Side-chain preferences of a minibinder against SixA

The target is the phosphohistidine phosphatase SixA from Commensalibacter.

Target sequence: MSSNAPLTLFILRHGKASDQANTDFDRPLTSRGQQQAIEKGLLLKQRTSSINTILCSEALRTRETLKYLNLDLKQTQIITDKELYLCDPETLLMQIQQVQHAKSILLIGHNPGLHQFAYDLLSRNQSAQDQTIDALSVSFPTCALAEFQFYCKSWSDIRWHQGTLISYHE

Starting minibinder sequence: MITDERNLKVLKNALSMPIYIPDEFKEEIENKFGKDVLKFENLTDEEQLETAKIYVEEHKELKF

Computed backbone of the complex, before any changes:
Amino acid sequence: MSSNAPLTLFILRHGKASDQANTDFDRPLTSRGQQQAIEKGLLLKQRTSSINTILCSEALRTRETLKYLNLDLKQTQIITDKELYLCDPETLLMQIQQVQHAKSILLIGHNPGLHQFAYDLLSRNQSAQDQTIDALSVSFPTCALAEFQFYCKSWSDIRWHQGTLISYHE
Amino acid sequence: MITDERNLKVLKNALSMPIYIPDEFKEEIENKFGKDVLKFENLTDEEQLETAKIYVEEHKELKF
């Protein structure tokens, strides 16, 4: 008997960030952005008991979003990577495909690439009546959280248009 | 504050998803260079960099 438990991917855009910084890379979260992250952290805890791997951009606003999620990270591998900063969807897919020994990933990144990435993961077979698909196609605002499942043996096997959107929270 | 390299990356990602490319931006680039920004490869390297800079500066509020 083989396990068919799905792989779960959470895609999170950073919280609202200040425009007052010396560089874009160093823009911190606003107070509203911090509160967005706190609230999404509570939601993540309701959605899953564990996140095995976190992929996080090295920008301050994404790192601060992770901090304010306030997750229990004792069993979590955290990978912060400068290549995830304002990257394209292909880079996001390649980074995810390299993850090993994990059933769940949380990816924290930036628009527009993050939004396009989430959109391109949508299975062509998922029902159009699902209002979460309509919402995702229209916007991916600060601290938006999308939850996808893939029925693959490993992350190296995921491909475009093969993710099932399970939940979407703006 | 965003470098030329990052400006290009942001614009190229936005070009992949039409909701990030407003009609007035397309008109602005056509007025400036006589070219369709959606056919980005037809812009010269200098035009691509300038277009990306314009895009990022006009859309700071969209918050990358």

All structures and binding outcomes here are computed predictions, not measurements.

Trial 1 applies A14→F + S16→N + F64→Y to the starting design, which serves as the reference until a variant outranks it. In the binder's first helix, A14 rests on target P112 and S16 on target Q116. The terminal F64 also meets P112, and its backbone hydrogen-bonds to target H14 and R61. Against the target, this form is predicted to perform worse than the reference. It has no reliable pose, and no single edit can be blamed.

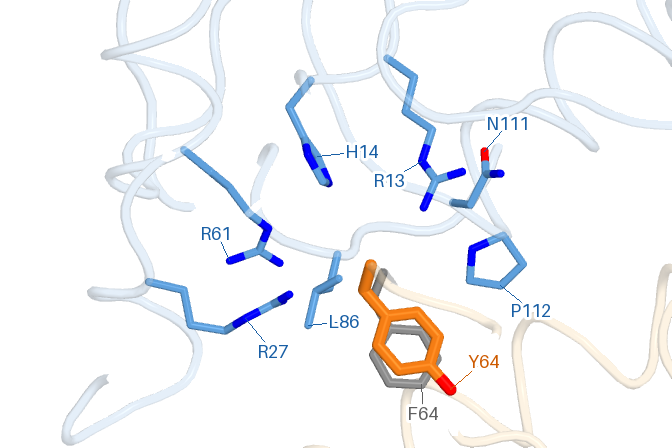
Binder F64→Y near target H14, R61 and P112, with the old side chain gray, the new one orange and target residues blue. These views use one predicted model apiece and draw its polar contacts as dashes; only those that persist from model to model count as bonds in the text.

Trial 2 makes I19→V in a binder loop, where isoleucine only grazes target H115, S137 and V138. Introducing the smaller valine is expected to lower binding. The variant's placement is uncertain, and such faint original contacts do not explain the loss.

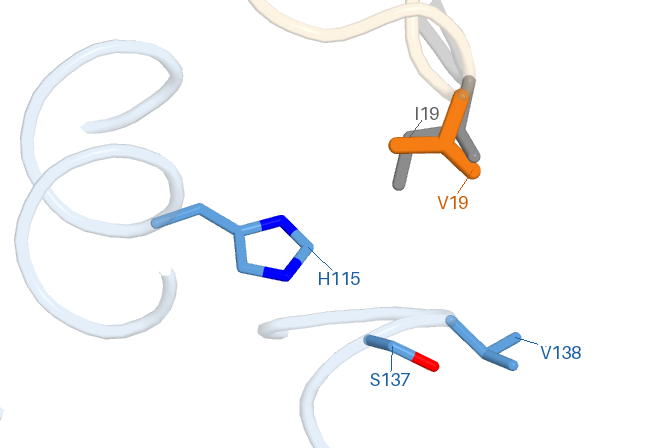
Binder I19→V beside target H115, S137 and V138.

Trial 3 combines R6→W + N13→R + F64→L. On the first helix, R6 leans on target Y85, while N13 hydrogen-bonds to the backbone of target C87 and fits against D88, P112 and G113. F64 supplies the ring beside target P112. This binder is modelled to hold the target more loosely. No dependable pose emerges to show which replacement matters.

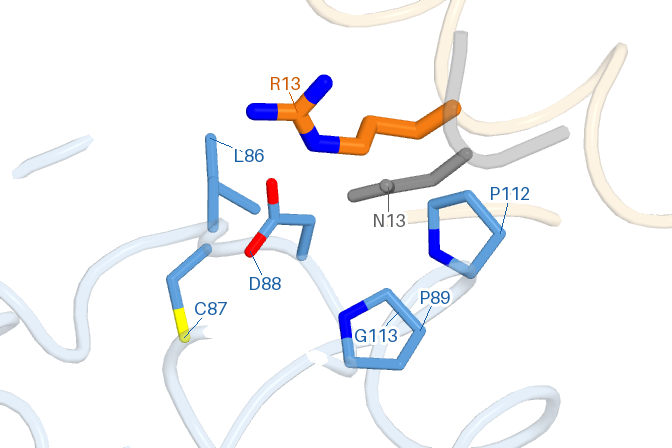
Binder N13→R among target C87, D88, P112 and G113.

Trial 4 tests Y20→Q + K63→E + F64→Q. The loop residue Y20 hydrogen-bonds to target N111 and H115 and, like F64, lies against target P112. K63 forms a salt bridge with target D19 and a backbone hydrogen bond to target R13. The prediction is that these edits render the binder less potent. The geometry is unresolved, although an acid near target D19 and the removal of both rings are plausible costs.

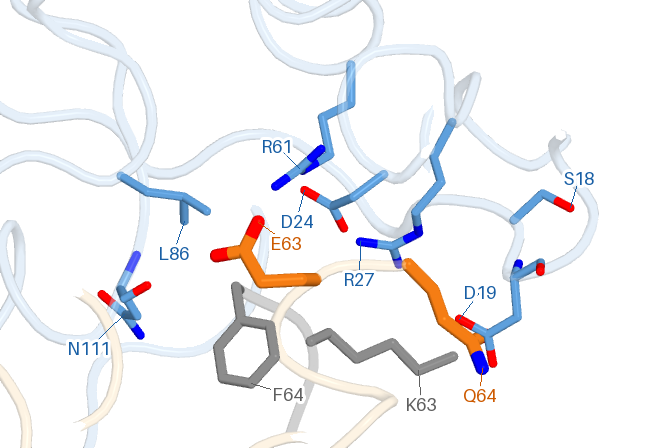
Binder K63→E + F64→Q laid onto the reference pose, near target D19, R27 and R61.

Trial 5 makes S16→F + Y20→R + F64→R, replacing the serine against target Q116 and both aromatic residues against target P112. This form performs worse than the reference in the prediction and cannot be placed with confidence. Arginine may be a poor substitute for rings covering a proline, but the edits are not separated.

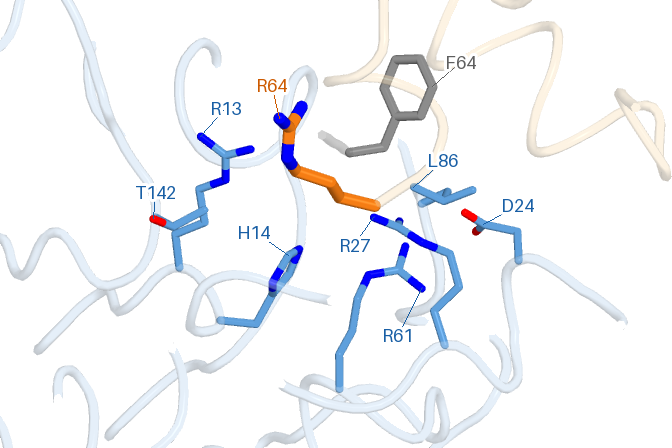
Binder F64→R near target R13, H14, R27 and R61.

Trial 6 makes A14→L alone, at the helix position whose methyl group touches target P112. Introducing leucine is predicted to lower binding. No trustworthy pose results, so crowding by the larger side chain is only an inference.

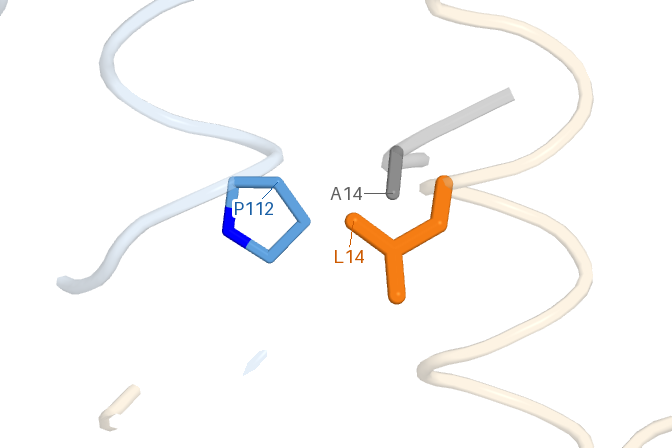
Binder A14→L beside target P112.

Trial 7 combines M17→I + Y20→T + L62→I. The loop residue M17 lies across target H115, Q116 and Y119, and Y20 bonds to target N111 and H115. L62, in the third helix, offers its backbone to target R13. With these edits, modelled binding is looser and the pose is unsettled. All the new side chains branch close to the backbone and may fit poorly, though their individual effects are unknown.

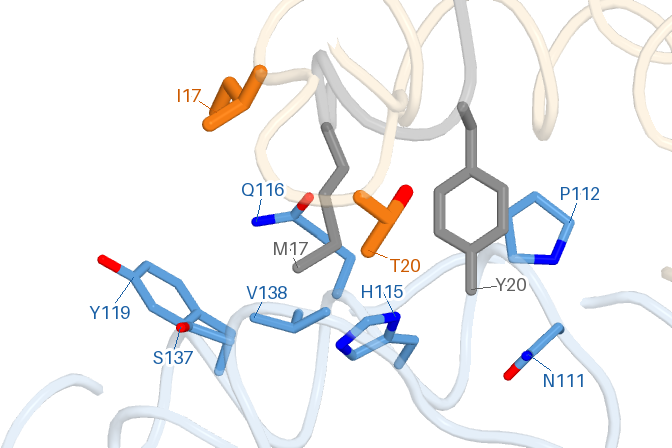
Binder M17→I + Y20→T near target N111, H115, Q116 and Y119.

Trial 8 makes A14→G, removing the methyl group that meets target P112. The edit is expected to leave the binder less potent than the reference, and its contacts cannot be assigned reliably. Glycine offers less surface and tends to destabilize helices. Together with the leucine result, this suggests that alanine is about the size the position accepts.

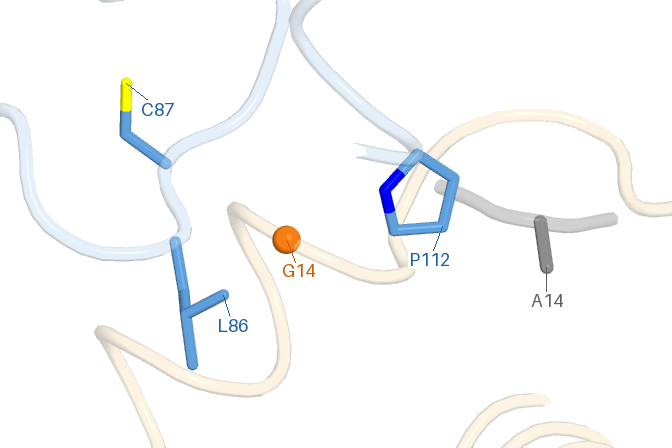
Binder A14→G laid onto the reference pose, with target L86, C87 and P112.

Trial 9 makes I19→Y, where isoleucine brushes target H115, S137 and V138. The tyrosine form is computed to perform worse than the reference, again without a secure pose. Neither a smaller nor a larger residue helps, and the contacts do not say why.

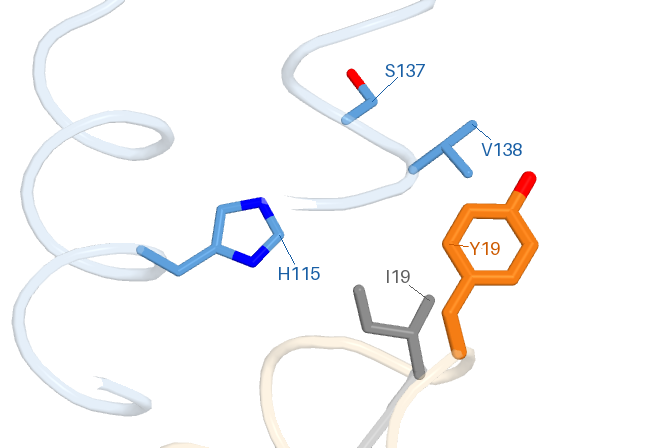
Binder I19→Y beside target H115, S137 and V138.

Trial 10 makes K63→N in the binder's tail, where lysine pairs with target D19 and bonds through its backbone to target R13. Introducing asparagine is predicted to raise binding greatly, and this variant becomes the reference. N63 gives up the salt bridge but keeps the R13 bond, nestles against target K16, A17 and T142, and hydrogen-bonds to the A17 backbone. Binder F64 gains a backbone bond to target R27 and contact with target N111. A short neutral amide probably suits this largely basic site better than lysine does. The gain comes even though binder R6 now lies near the like charge of target R61.

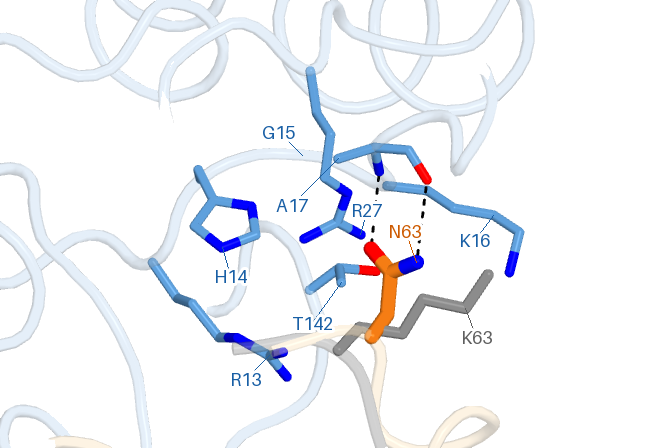
Binder K63→N among target R13, K16, A17 and T142.

Trial 11 adds L62→V to the new reference, in which L62 bonds through its backbone to target R13. This binder is modelled to hold the target far more loosely. V62 keeps that bond, but binder K9 loses a hydrogen bond to the backbone of target Y85, and binder F64 loses its bond to target R27. Valine is less suited to helices than leucine and may shift how the tail and first helix are presented.

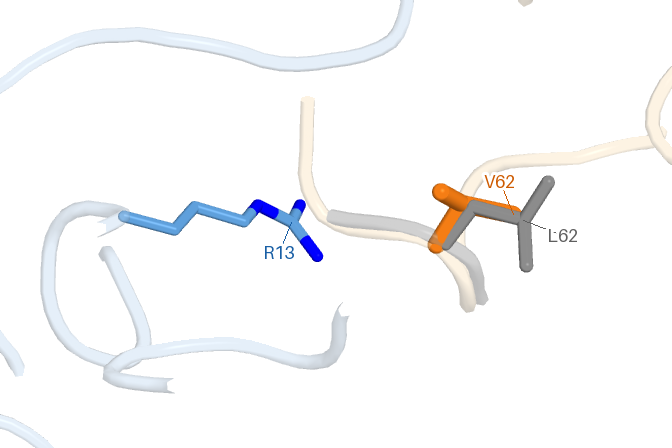
Binder L62→V beside target R13.

Trial 12 tests I2→M + R6→G + S16→R. I2, near the binder's N-terminus, has no steady target contact. R6 now touches target L86 and pairs with D24, but sits near the positive R27 and R61. S16 just reaches target Q116. The edits are predicted to render the binder more potent, and all join N63 in the reference.

M2 now lies against target D24 and L86, while G6 only skims L86. Binder R16 rests on target P89 and Q116 and forms a salt bridge with E90. Elsewhere, binder M1 pairs backbones with target N22 and binder N63 gains a backbone bond to target H14, while F64 leaves target N111. Added packing, relief of charge repulsion and the new salt bridge could each contribute, but none is isolated.

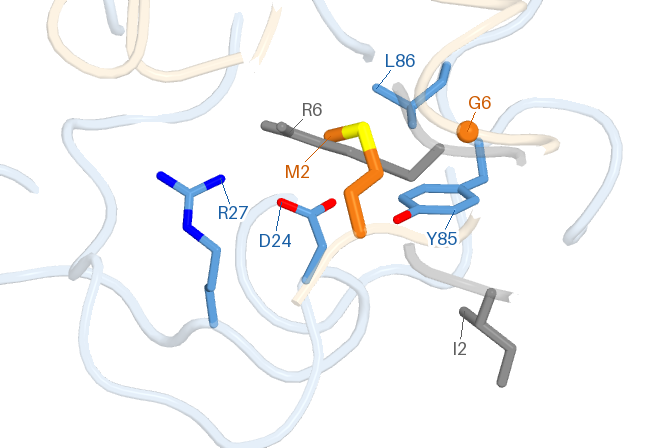
Binder I2→M + R6→G near target D24, R27, Y85 and L86.

Trial 13 makes F64→N. In the current reference, the ring covers target P112 and the backbone bonds to target H14, R61 and H110. Against the target, the asparagine form is predicted to perform far worse. N64 trades those contacts for a hydrogen bond to target R27, and binder N63 loses its bonds to target R13 and A17 and its contact with K16. The ring likely seats the whole tail so that its polar groups line up.

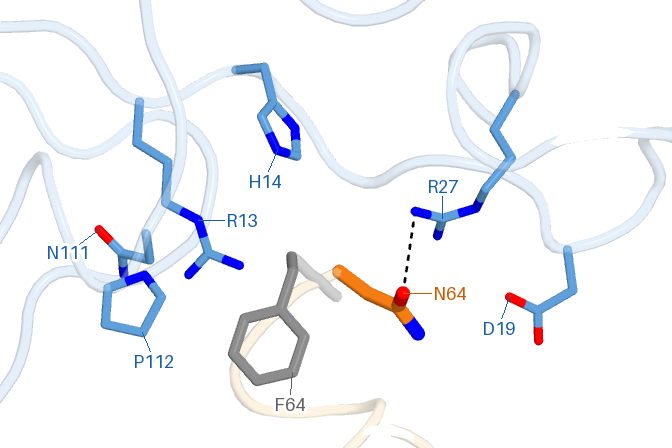
Binder F64→N near target R13, H14, R27 and P112.

Trial 14 makes N63→Y. The asparagine fits against target K16, A17 and T142, with hydrogen bonds to R13, H14 and A17. Introducing tyrosine is expected to lower binding sharply. Y63 makes only glancing contact with target R13, H14, N111 and P112, and binder F64 comes off P112. The bulky ring probably cannot occupy the asparagine's niche and displaces its neighbor.

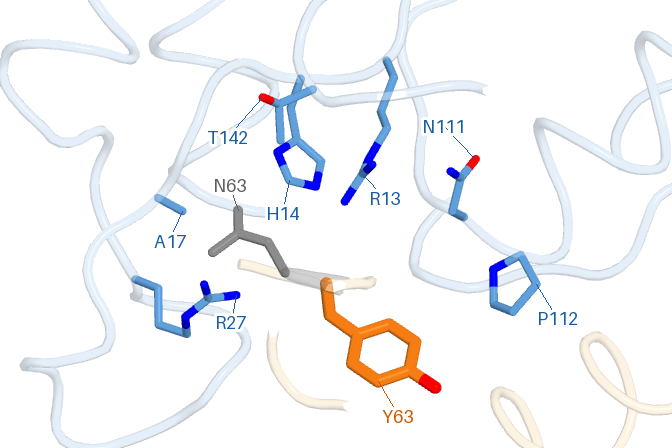
Binder N63→Y near target R13, H14, A17, N111 and P112.

Trial 15 makes Y20→E, where tyrosine lies against target P112 and H115 and hydrogen-bonds to N111 and H115. With this edit, modelled binding is much looser. E20 scarcely reaches H115, binder A14 loses target P112, and binder M17 loses target H115. Glutamate lacks the ring's reach and flat surface, which appear to support the neighboring contacts too.

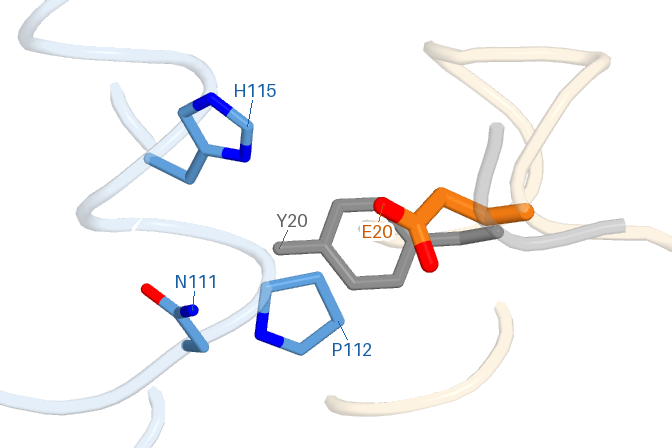
Binder Y20→E beside target N111, P112 and H115.

Trial 16 makes N13→M. The asparagine bonds to the backbone of target L86 and C87 and sits against D88, P112 and G113. Methionine is predicted to render the binder less potent than the reference. M13 touches target C87, D88, P112 and G113 but makes neither hydrogen bond. Binder A14 loses target P112, although F64 gains target N111. Filling the space seems not to compensate for the amide's bonds.

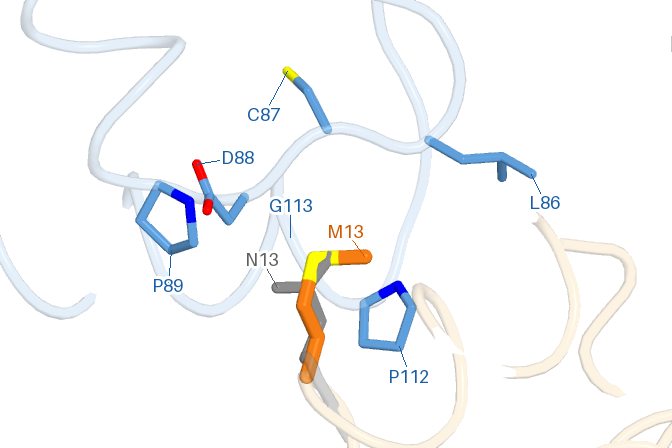
Binder N13→M among target L86, C87, D88, P112 and G113.

Trial 17 combines M17→L + Y20→F + F64→R. M17 rests on target H115 and Q116, Y20 bonds to target N111 and H115, and F64 covers target P112. This form performs far worse than the reference in the prediction, with no credible pose. Losing the tyrosine hydroxyl and adding positive charge near the target's arginines are possible causes, but neither is tested alone.

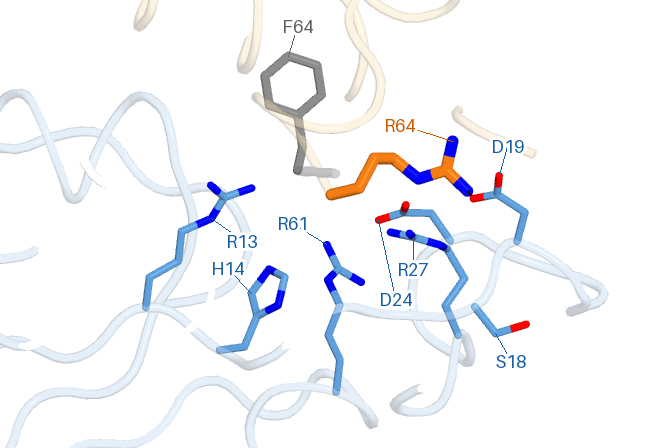
Binder F64→R near target R13, D19, D24, R27 and R61.

Trial 18 tests N13→I + L62→Y + F64→E. N13 bonds to the backbone of target L86 and C87, L62 holds target R13 through its backbone, and the F64 ring meets target P112. Introducing these edits is predicted to lower binding greatly.

New contacts do form. Y62 lies against target N111, P112 and H115 and bonds to N111 and H115, while E64 keeps the terminal backbone bonds and pairs with target R27. Binder K60 also pairs with target D19. However, I13 lacks the asparagine's bonds, position 64 leaves P112, and binder K9, R16 and M17 lose target L86, Q116 and H115, respectively. The added interactions apparently do not repay the disturbed packing, and the cost cannot be assigned to one edit.

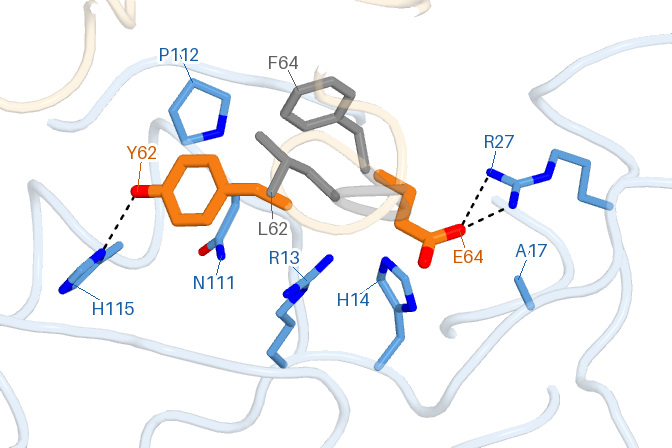
Binder L62→Y + F64→E near target R13, R27, N111, P112 and H115.

Trial 19 makes N63→I, replacing the amide that sits by target K16 and T142 and bonds to the backbone of target A17. This binder is modelled to grip the target far more loosely. I63 keeps the backbone bond to target R13 but lies on P112 instead. Binder V10 loses target L86 and P112, and binder M1 loses its backbone pairing with target D24. Isoleucine is close to asparagine in size, so polarity and shape probably matter here as well as bulk.

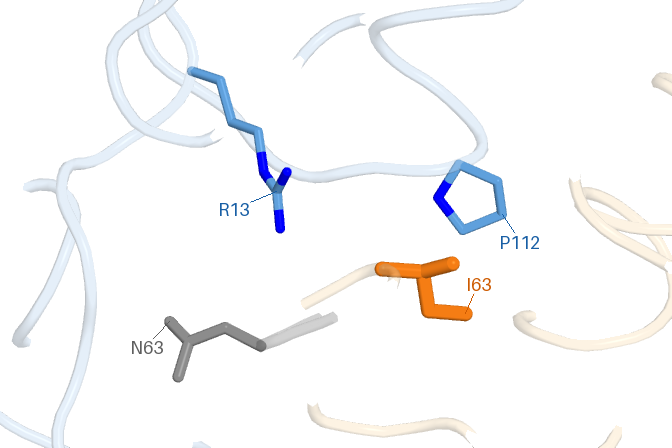
Binder N63→I near target R13 and P112, with the reference binder laid onto the variant's pose.

The best design overall is the reference from trial 12, carrying I2→M + R6→G + S16→R + K63→N. It is predicted to bind far better than the start, and its interface is modelled with confidence.

Final sequence: MMTDEGNLKVLKNALRMPIYIPDEFKEEIENKFGKDVLKFENLTDEEQLETAKIYVEEHKELNF

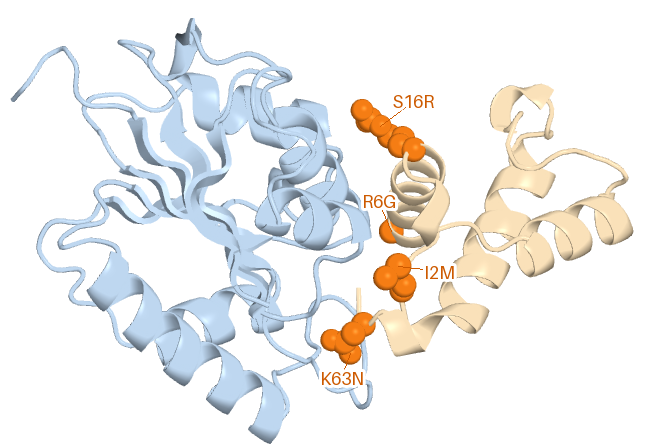
The whole final complex, with the target pale blue, the binder pale orange and side chains that differ from the start as orange spheres.

The predictions favor a binder whose tail presents backbone groups to target R13, H14, R61 and H110. That arrangement does best with leucine at binder position 62, a compact polar asparagine at 63 to reach the backbone of target A17, and phenylalanine at 64 against target P112. Around that proline, they favor binder V10 and a small A14 for packing, N13 for bonds to the backbone of target L86 and C87, and Y20 for both its ring and its bonds to target N111 and H115. Binder M17 extends this surface over target H115 and Q116. At the edges, binder M2 on target L86, glycine at 6 and R16 opposite target E90 are favored as a set.

The predictions disfavor leucine or glycine at binder position 14, methionine at 13, valine or tyrosine at 19, and glutamate at 20. In the tail, they argue against valine at 62, lysine, tyrosine or isoleucine at 63, and exchanging the ring at 64 for a small polar side chain.